Mutating a minibinder against Immunity protein 53

The target is Immunity protein 53 from Mycobacteriales, possibly a single domain of it.

Target sequence: MSDDTEVLSTDARLRGHVFYVDGDWFFDVDWVRPDGTRDTDINSYEYGLIDPGPDPRLSGMRIVERIISEFDEKYRDLPYGSPRP

Starting binder: MIKFLHRLQPSQVSDPEAAAEKVRRIVEENPGRRVRVTFQVLAPGGDPSKYSEPPPELQAEVDELRAALAELAADPDVDIRVLVFLPPR

Here is the predicted structure of the unmutated complex.
């Protein structure tokens, strides 16, 4: 599943994603509305470019997984739409 | 090449002068360097896997953004990208 590039938080309120567009790799972690759609009306929890390297998809997935794990472990009680601490 | 990324909410797309100023500042601060500046426009419910046509309600704003950046993009050392992300379903 080389193209499976999505991670959800345990409560499904955050969705991390790694994607390639026109020569660059990106990640984002966004809030998810109750209907399951990504909320683009508020700021992302986090986003960025992935540094070049031998496996940028894996690097991006590690970043997203770390952010999501931190949320699940430390910040599960954050209000919806809160900035990343 | 030095790469820069700015994510824009739909309301920020209506200020193409602000976007152009960001690019000018980047160019000024990096003389003699090639730069790539990517603007990610989040259409309502945007899907990162779909990065092409803006939805009808944002078409005019995205067109104005691209037009405001066009002169800057004529510089061979400046690579400007405007990506529009649509909802996943």
């Amino acid at each position: 599943m080389s193209d499976d590039t999505e991670v959800l938080s345990t409560d499904a309120r955050l969705r991390g994603h790694v994607f390639y567009v026109d020569g660059d790799w990106f990640f984002d972690v966004d809030w998810v509305r109750p209907d399951g759609t990504r909320d683009t009306d508020i700021n992302s929890y986090e986003y960025g470019l992935i540094d070049p390297g031998p496996d940028p998809r894996l690097s991006g997935m590690r970043i997203v997984e770390r952010i999501i794990s931190e949320f699940d472990e430390k910040y599960r009680d954050l209000p919806y739409g809160s900035p990343r601490p | 090449m030095i790469k820069f990324l700015h994510r824009l909410q739909p309301s920020q797309v209506s200020d193409p002068e602000a976007a152009a100023e960001k690019v000018r500042r980047i160019v000024e601060e990096n003389p003699g360097r090639r730069v790539r500046v990517t603007f990610q426009v989040l259409a309502p419910g945007g899907d990162p896997s779909k990065y092409s046509e803006p939805p009808p309600e944002l078409q005019a704003e995205v067109d104005e953004l691209r037009a405001a950046l066009a002169e800057l993009a004529a510089d061979p050392d400046v690579d400007i990208r405007v990506l529009v992300f649509l909802p996943p379903r």

Every structure and outcome here is a computed prediction, untested by experiment.

1. Carrying L5F+R7N, the binder is predicted to attach much less firmly than the starting design, which remains the baseline. Both positions lie on the binder's first strand. L5 packs against target F26, Y47, G48 and L49, while R7 forms salt bridges with target D28 and D30. The variant has no reliable pose, so crowding by phenylalanine and the shorter reach of asparagine are only possible explanations.

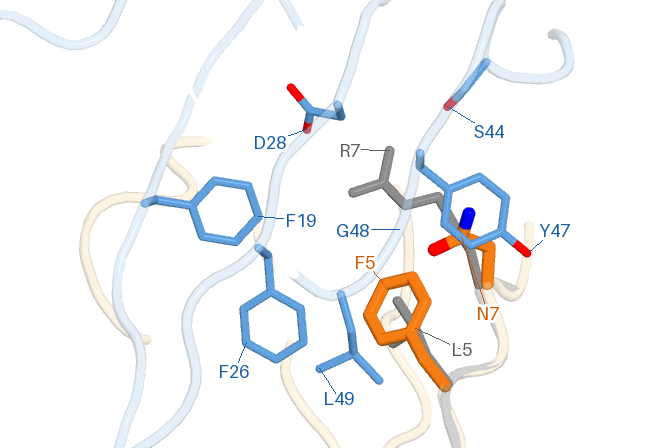
L5F+R7N laid onto the earlier pose near target F26, D28 and Y47, with old side chains gray, new ones orange and target residues blue. Only one of the repeated predictions is pictured each time, with dashes for its possible hydrogen bonds; the text counts only contacts that most of the models share.

2. L5M+R81L, compared with the baseline, is predicted to reduce affinity sharply. No convincing complex emerges. Methionine is hydrophobic but lacks leucine's branched shape, and leucine on the third strand cannot reproduce R81's salt bridge and backbone hydrogen bond with target D22. Either change could be responsible.

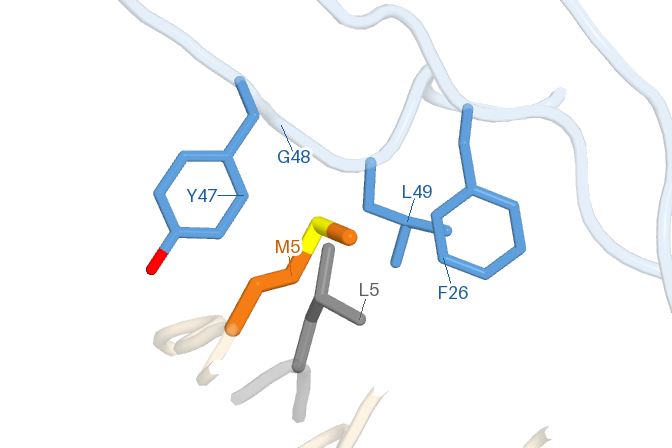
L5M beside target F26, Y47, G48 and L49.

3. As a variant of the baseline, L5E+L42F is a much weaker binder in the model. Its placement is uncertain. Glutamate would bring a charge into the greasy patch around target F26 and L49, which is probably costly. The second mutation enlarges a loop residue that rests on target T40.

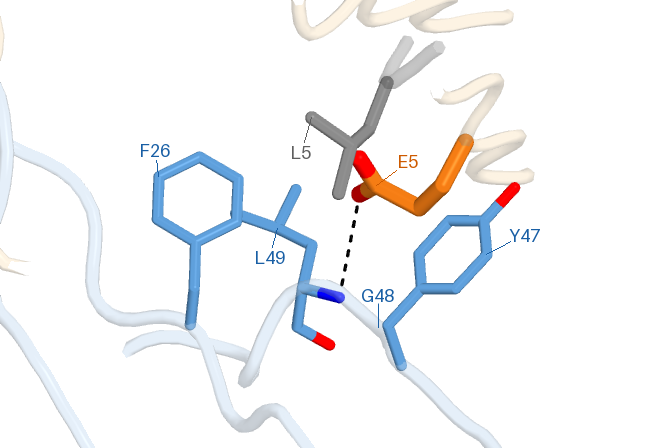
L5E with target F26, Y47, G48 and L49.

4. After L5M+P88Q, the binder is expected to hold on more loosely than the baseline does. Again the pose is unresolved. Binder P88, in the terminal loop, has no persistent target contact to lose, so suspicion falls on methionine's fit at position 5, although an effect on the loop remains possible.

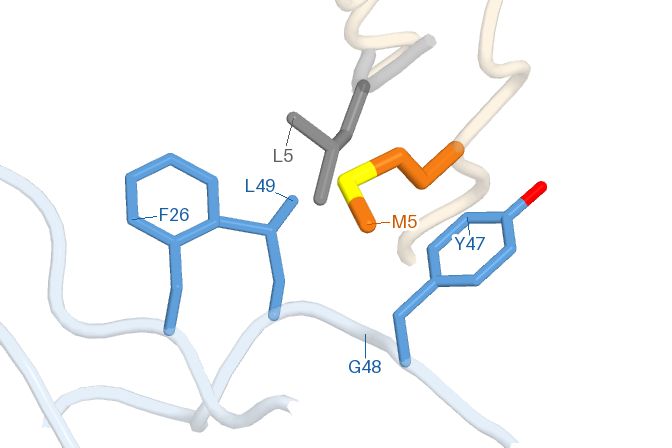
L5M and the neighboring target residues F26, Y47, G48 and L49.

5. The modelled interaction made by the L5F+H6I variant loses strength against the baseline. Binder H6 only grazes target Y47, and the variant cannot be placed reliably. Aromatic, flexible and charged replacements for L5 have all fared poorly, suggesting a need for leucine's shape, though each comes with a second mutation.

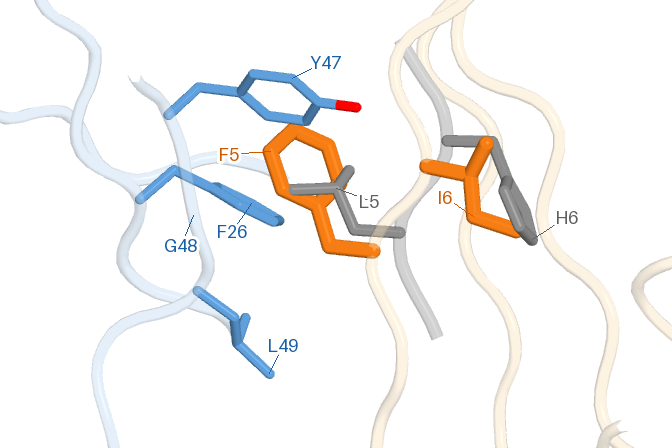
L5F+H6I near target F26, Y47, G48 and L49.

6. Assuming the binder acquires R7Q+L86D, the complex is predicted to be more stable. Q7 gives up arginine's salt bridges but keeps its packing and backbone hydrogen bond with target Y47, and hydrogen-bonds to target N43 and S44, including the S44 backbone. A neutral amide also removes the like-charge encounter with target R38, which may help. Binder position 86, in a loop, makes no lasting contact before or after, but an indirect contribution cannot be excluded. Both mutations enter the baseline.

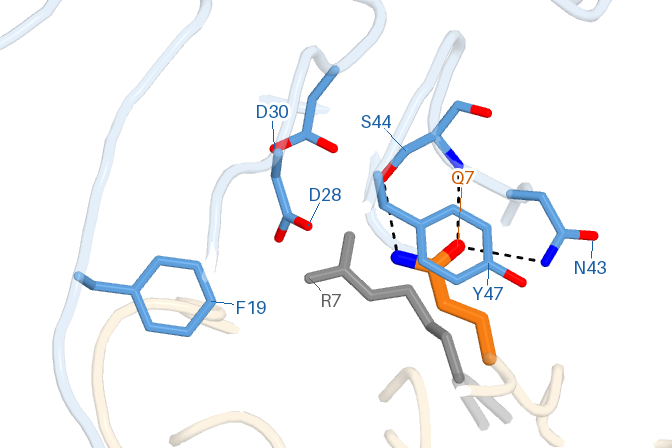
R7Q among target D28, D30, N43, S44 and Y47.

7. Carrying Q40I+L42Q, the binder is expected to attach far less firmly. On the second strand, I40 packs against target F26, which Q40 only brushes, and loop residue Q42 gains a hydrogen bond to target R38. Meanwhile binder L83 loses its packing on target F26. Isoleucine may displace a useful contact, but these changes do not readily explain so large a drop.

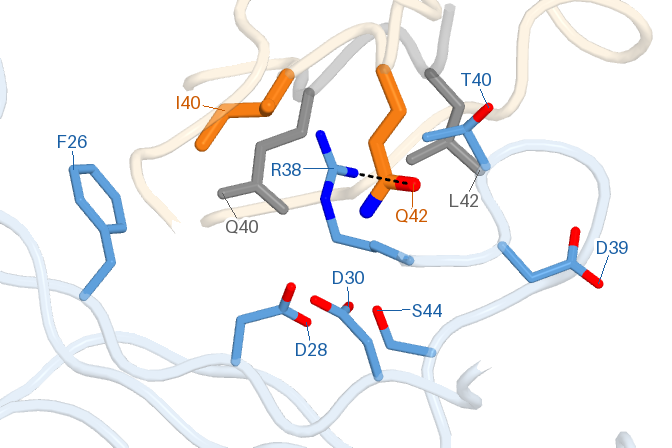
Q40I+L42Q near target F26, D28, R38 and T40.

8. H6F+Q7R, compared with the baseline, is predicted to reduce affinity. Binder F6 stays as marginal to target Y47 as histidine is. R7 restores the salt bridges to target D28 and D30, but also sits near positive target R38 and drops the hydrogen bonds to target N43 and the S44 backbone. The pose shifts. The salt bridges may not repay those costs, though F6 could share the blame.

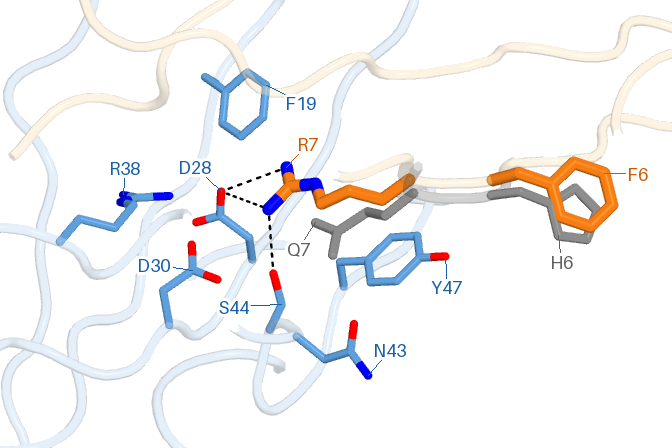
H6F+Q7R with target D28, D30, R38 and Y47.

9. As a variant of the baseline, F4L+Q7P is computed to be a far weaker binder. No dependable pose is found. Binder F4 hardly reaches target L49, whereas Q7 bonds to target Y47 through its backbone. Proline lacks both a backbone NH and a polar side chain, and probably disrupts the strand.

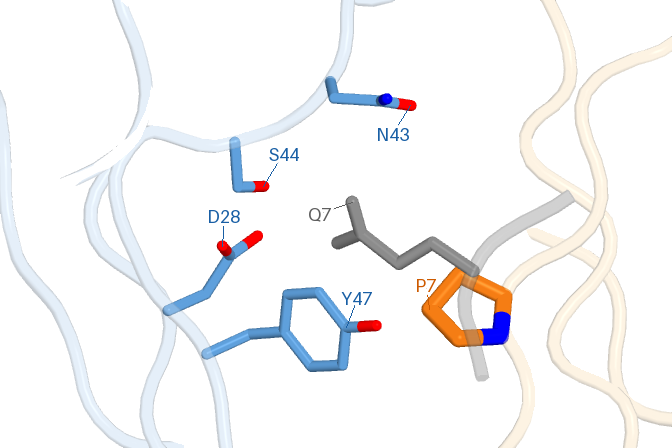
Q7P near target D28, N43, S44 and Y47.

10. After G46A+S49E, the binder is predicted to hold on about as tightly as the baseline does. This binder loop loses G46's backbone hydrogen bonds to target R38 and T40, along with S49's packing on target F19. Binder Y51 and F85 pick up packing on target F19 and H17, respectively, perhaps compensating. Neither mutation is kept.

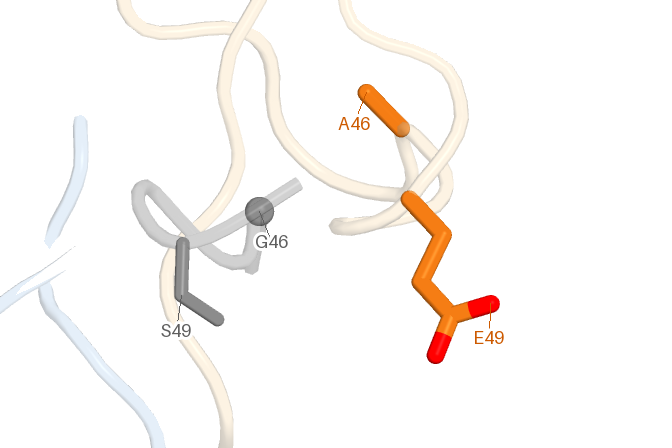
G46A+S49E with the old binder laid onto the new pose and no target residue close enough to draw.

11. The interaction made by the Q7V+P48G variant loses much of its predicted strength. The binder finds no trustworthy placement. Valine suits a strand but cannot supply Q7's side-chain hydrogen bonds. Glycine removes the proline ring that lies against target H17 and R38, and may also loosen the binder's loop.

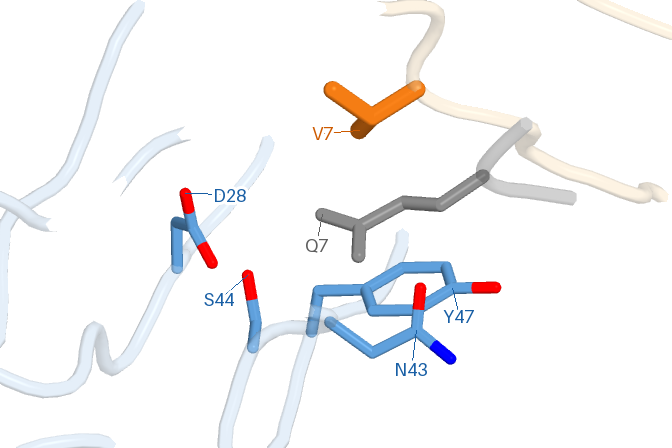
Q7V beside target D28, N43, S44 and Y47.

12. Assuming the binder acquires Q7R+Y51P, the modelled complex becomes much less stable. R7 forms a salt bridge with target D28, and loop residue P51 keeps tyrosine's contact with target V21 while adding D22. However, the pose shifts: binder Q9 loses its hold on target N43, and binder T38 leaves target F26. New packing by binder L83, F85 and P87 apparently cannot make up for this.

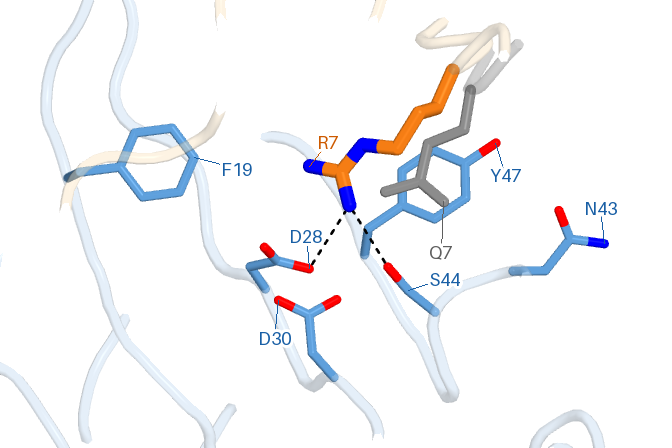
Q7R with target D28, D30, S44 and Y47.

13. Carrying Q7Y+Q40T, the binder is predicted to attach much less firmly. There is no reliable structure to inspect. A rigid tyrosine ring may fit poorly where Q7 bonds to target N43 and S44. Threonine shortens binder residue 40, which makes only glancing contacts in the baseline.

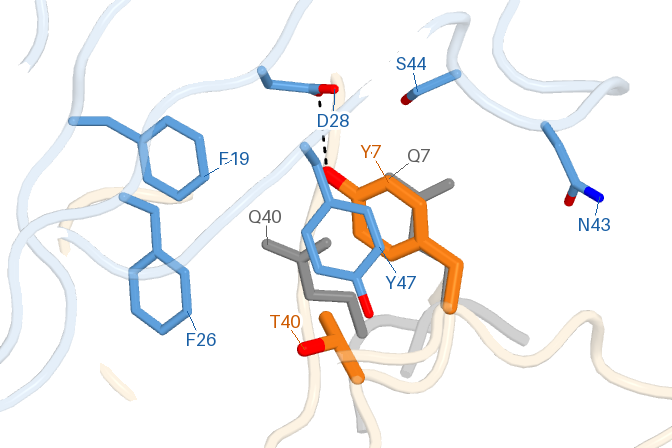
Q7Y+Q40T near target F26, D28, N43, S44 and Y47.

14. K50Q+F85W, compared with the baseline, is predicted to leave affinity about the same. Both binder loop positions are peripheral here. Q50 loses lysine's faint contact with target S2, and W85 merely skims target D28 and R38, much as phenylalanine skims D28. The larger ring finds no substantial packing, and the baseline stands.

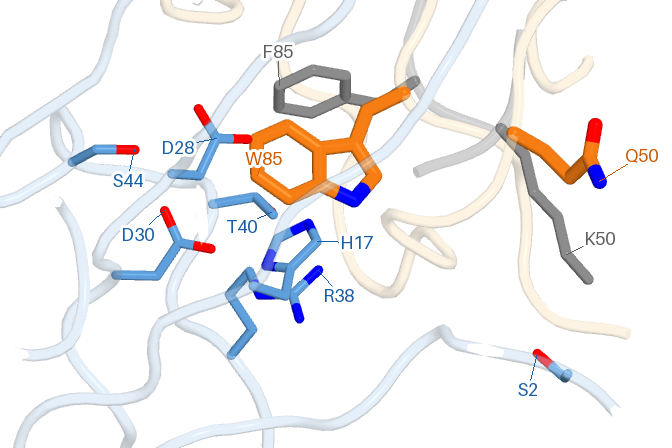
K50Q+F85W with target S2, H17, D28 and R38.

15. As a variant of the baseline, T38Y+F85L is a stronger binder in the prediction. On the second strand, T38 packs only on target F26. Y38 spreads across target D22, D24, F26 and L49 and hydrogen-bonds to D24, so its ring and hydroxyl seem suited to this partly greasy, partly acidic surface. L85 gains packing on target F19, while binder R81 loses its hydrogen bond to the target D22 backbone. Either mutation may drive the gain, and both are carried forward.

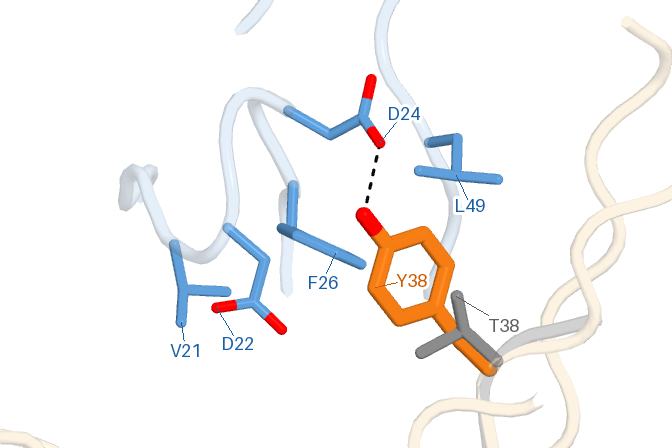
T38Y beside target V21, D22, D24, F26 and L49.

16. After P44N+L83F, the binder is expected to hold on more tightly than the baseline does. Loop residue N44 hydrogen-bonds to the backbone of target R38, where proline offers only a light touch on target T40. On the third strand, F83 retains leucine's packing on target V21 and F26 and extends to F19, plausibly covering this hydrophobic patch more fully. Binder Q7 also gains a hydrogen bond to target D28. The pair joins the baseline, with their separate contributions unknown.

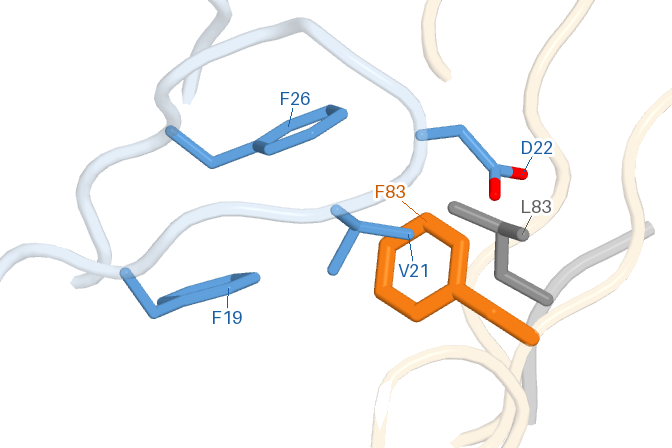
L83F with target F19, V21, D22 and F26.

17. The interaction made by the Q7M+F83L variant loses a great deal of computed strength against the baseline. M7 keeps the backbone bond to target Y47 and packs on target N43, S44 and Y47, but lacks glutamine's hydrogen bonds to D28 and S44. L83 no longer reaches target F19, and binder Q9 loses its hydrogen bond to target N43. Polar bonding and aromatic coverage are lost together, so both may matter.

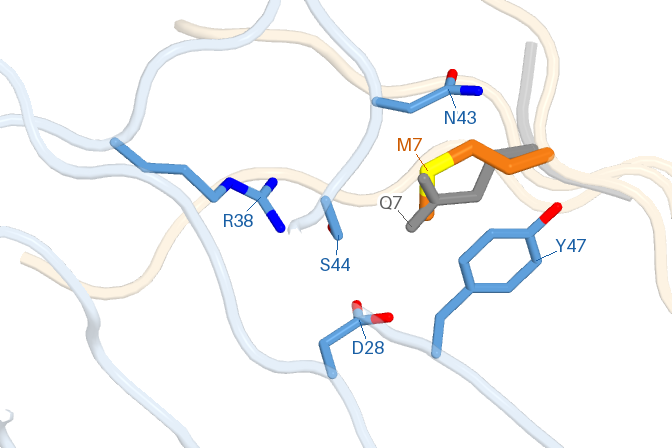
Q7M among target D28, R38, N43, S44 and Y47.

The best design is variant 16, carrying R7Q+T38Y+P44N+L83F+F85L+L86D. It is predicted to bind far better than the starting design, and its interface is modelled with confidence.

Final binder: MIKFLHQLQPSQVSDPEAAAEKVRRIVEENPGRRVRVYFQVLANGGDPSKYSEPPPELQAEVDELRAALAELAADPDVDIRVFVLDPPR

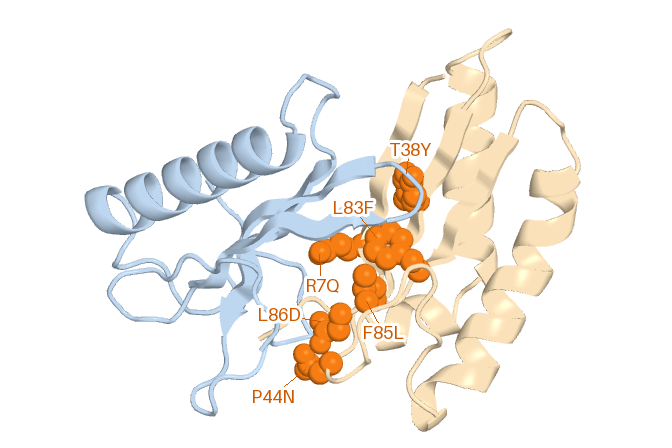
The whole final complex, with the target pale blue, the binder pale orange and side chains that differ from the start as orange spheres.

The predictions favor a binder that covers the target's hydrophobic strand surface and meets its polar rim with hydrogen bonds. Binder position 5 appears to want leucine against target F26, Y47, G48 and L49. Position 7 favors glutamine, a neutral, flexible side chain that reaches target D28 and S44 while its backbone bonds to Y47. Tyrosine at binder 38 spans target D22, D24, F26 and L49, and phenylalanine at binder 83 covers target F19, V21 and F26.

Around this core, positive binder residues K3 and R36 pair with target D24, and R81 with target D22. Amides at binder 9, 40 and 44 bond to target N43, D28 and the R38 backbone, respectively. Binder positions 46, 49, 50 and 85 look more tolerant.

The predictions argue against replacing L5, putting proline or a hydrophobic side chain at position 7, or using arginine there for its salt bridges, with target R38 close by. Because mutations always come in pairs, these preferences are inferences, best supported at positions 5 and 7, where the pattern recurs.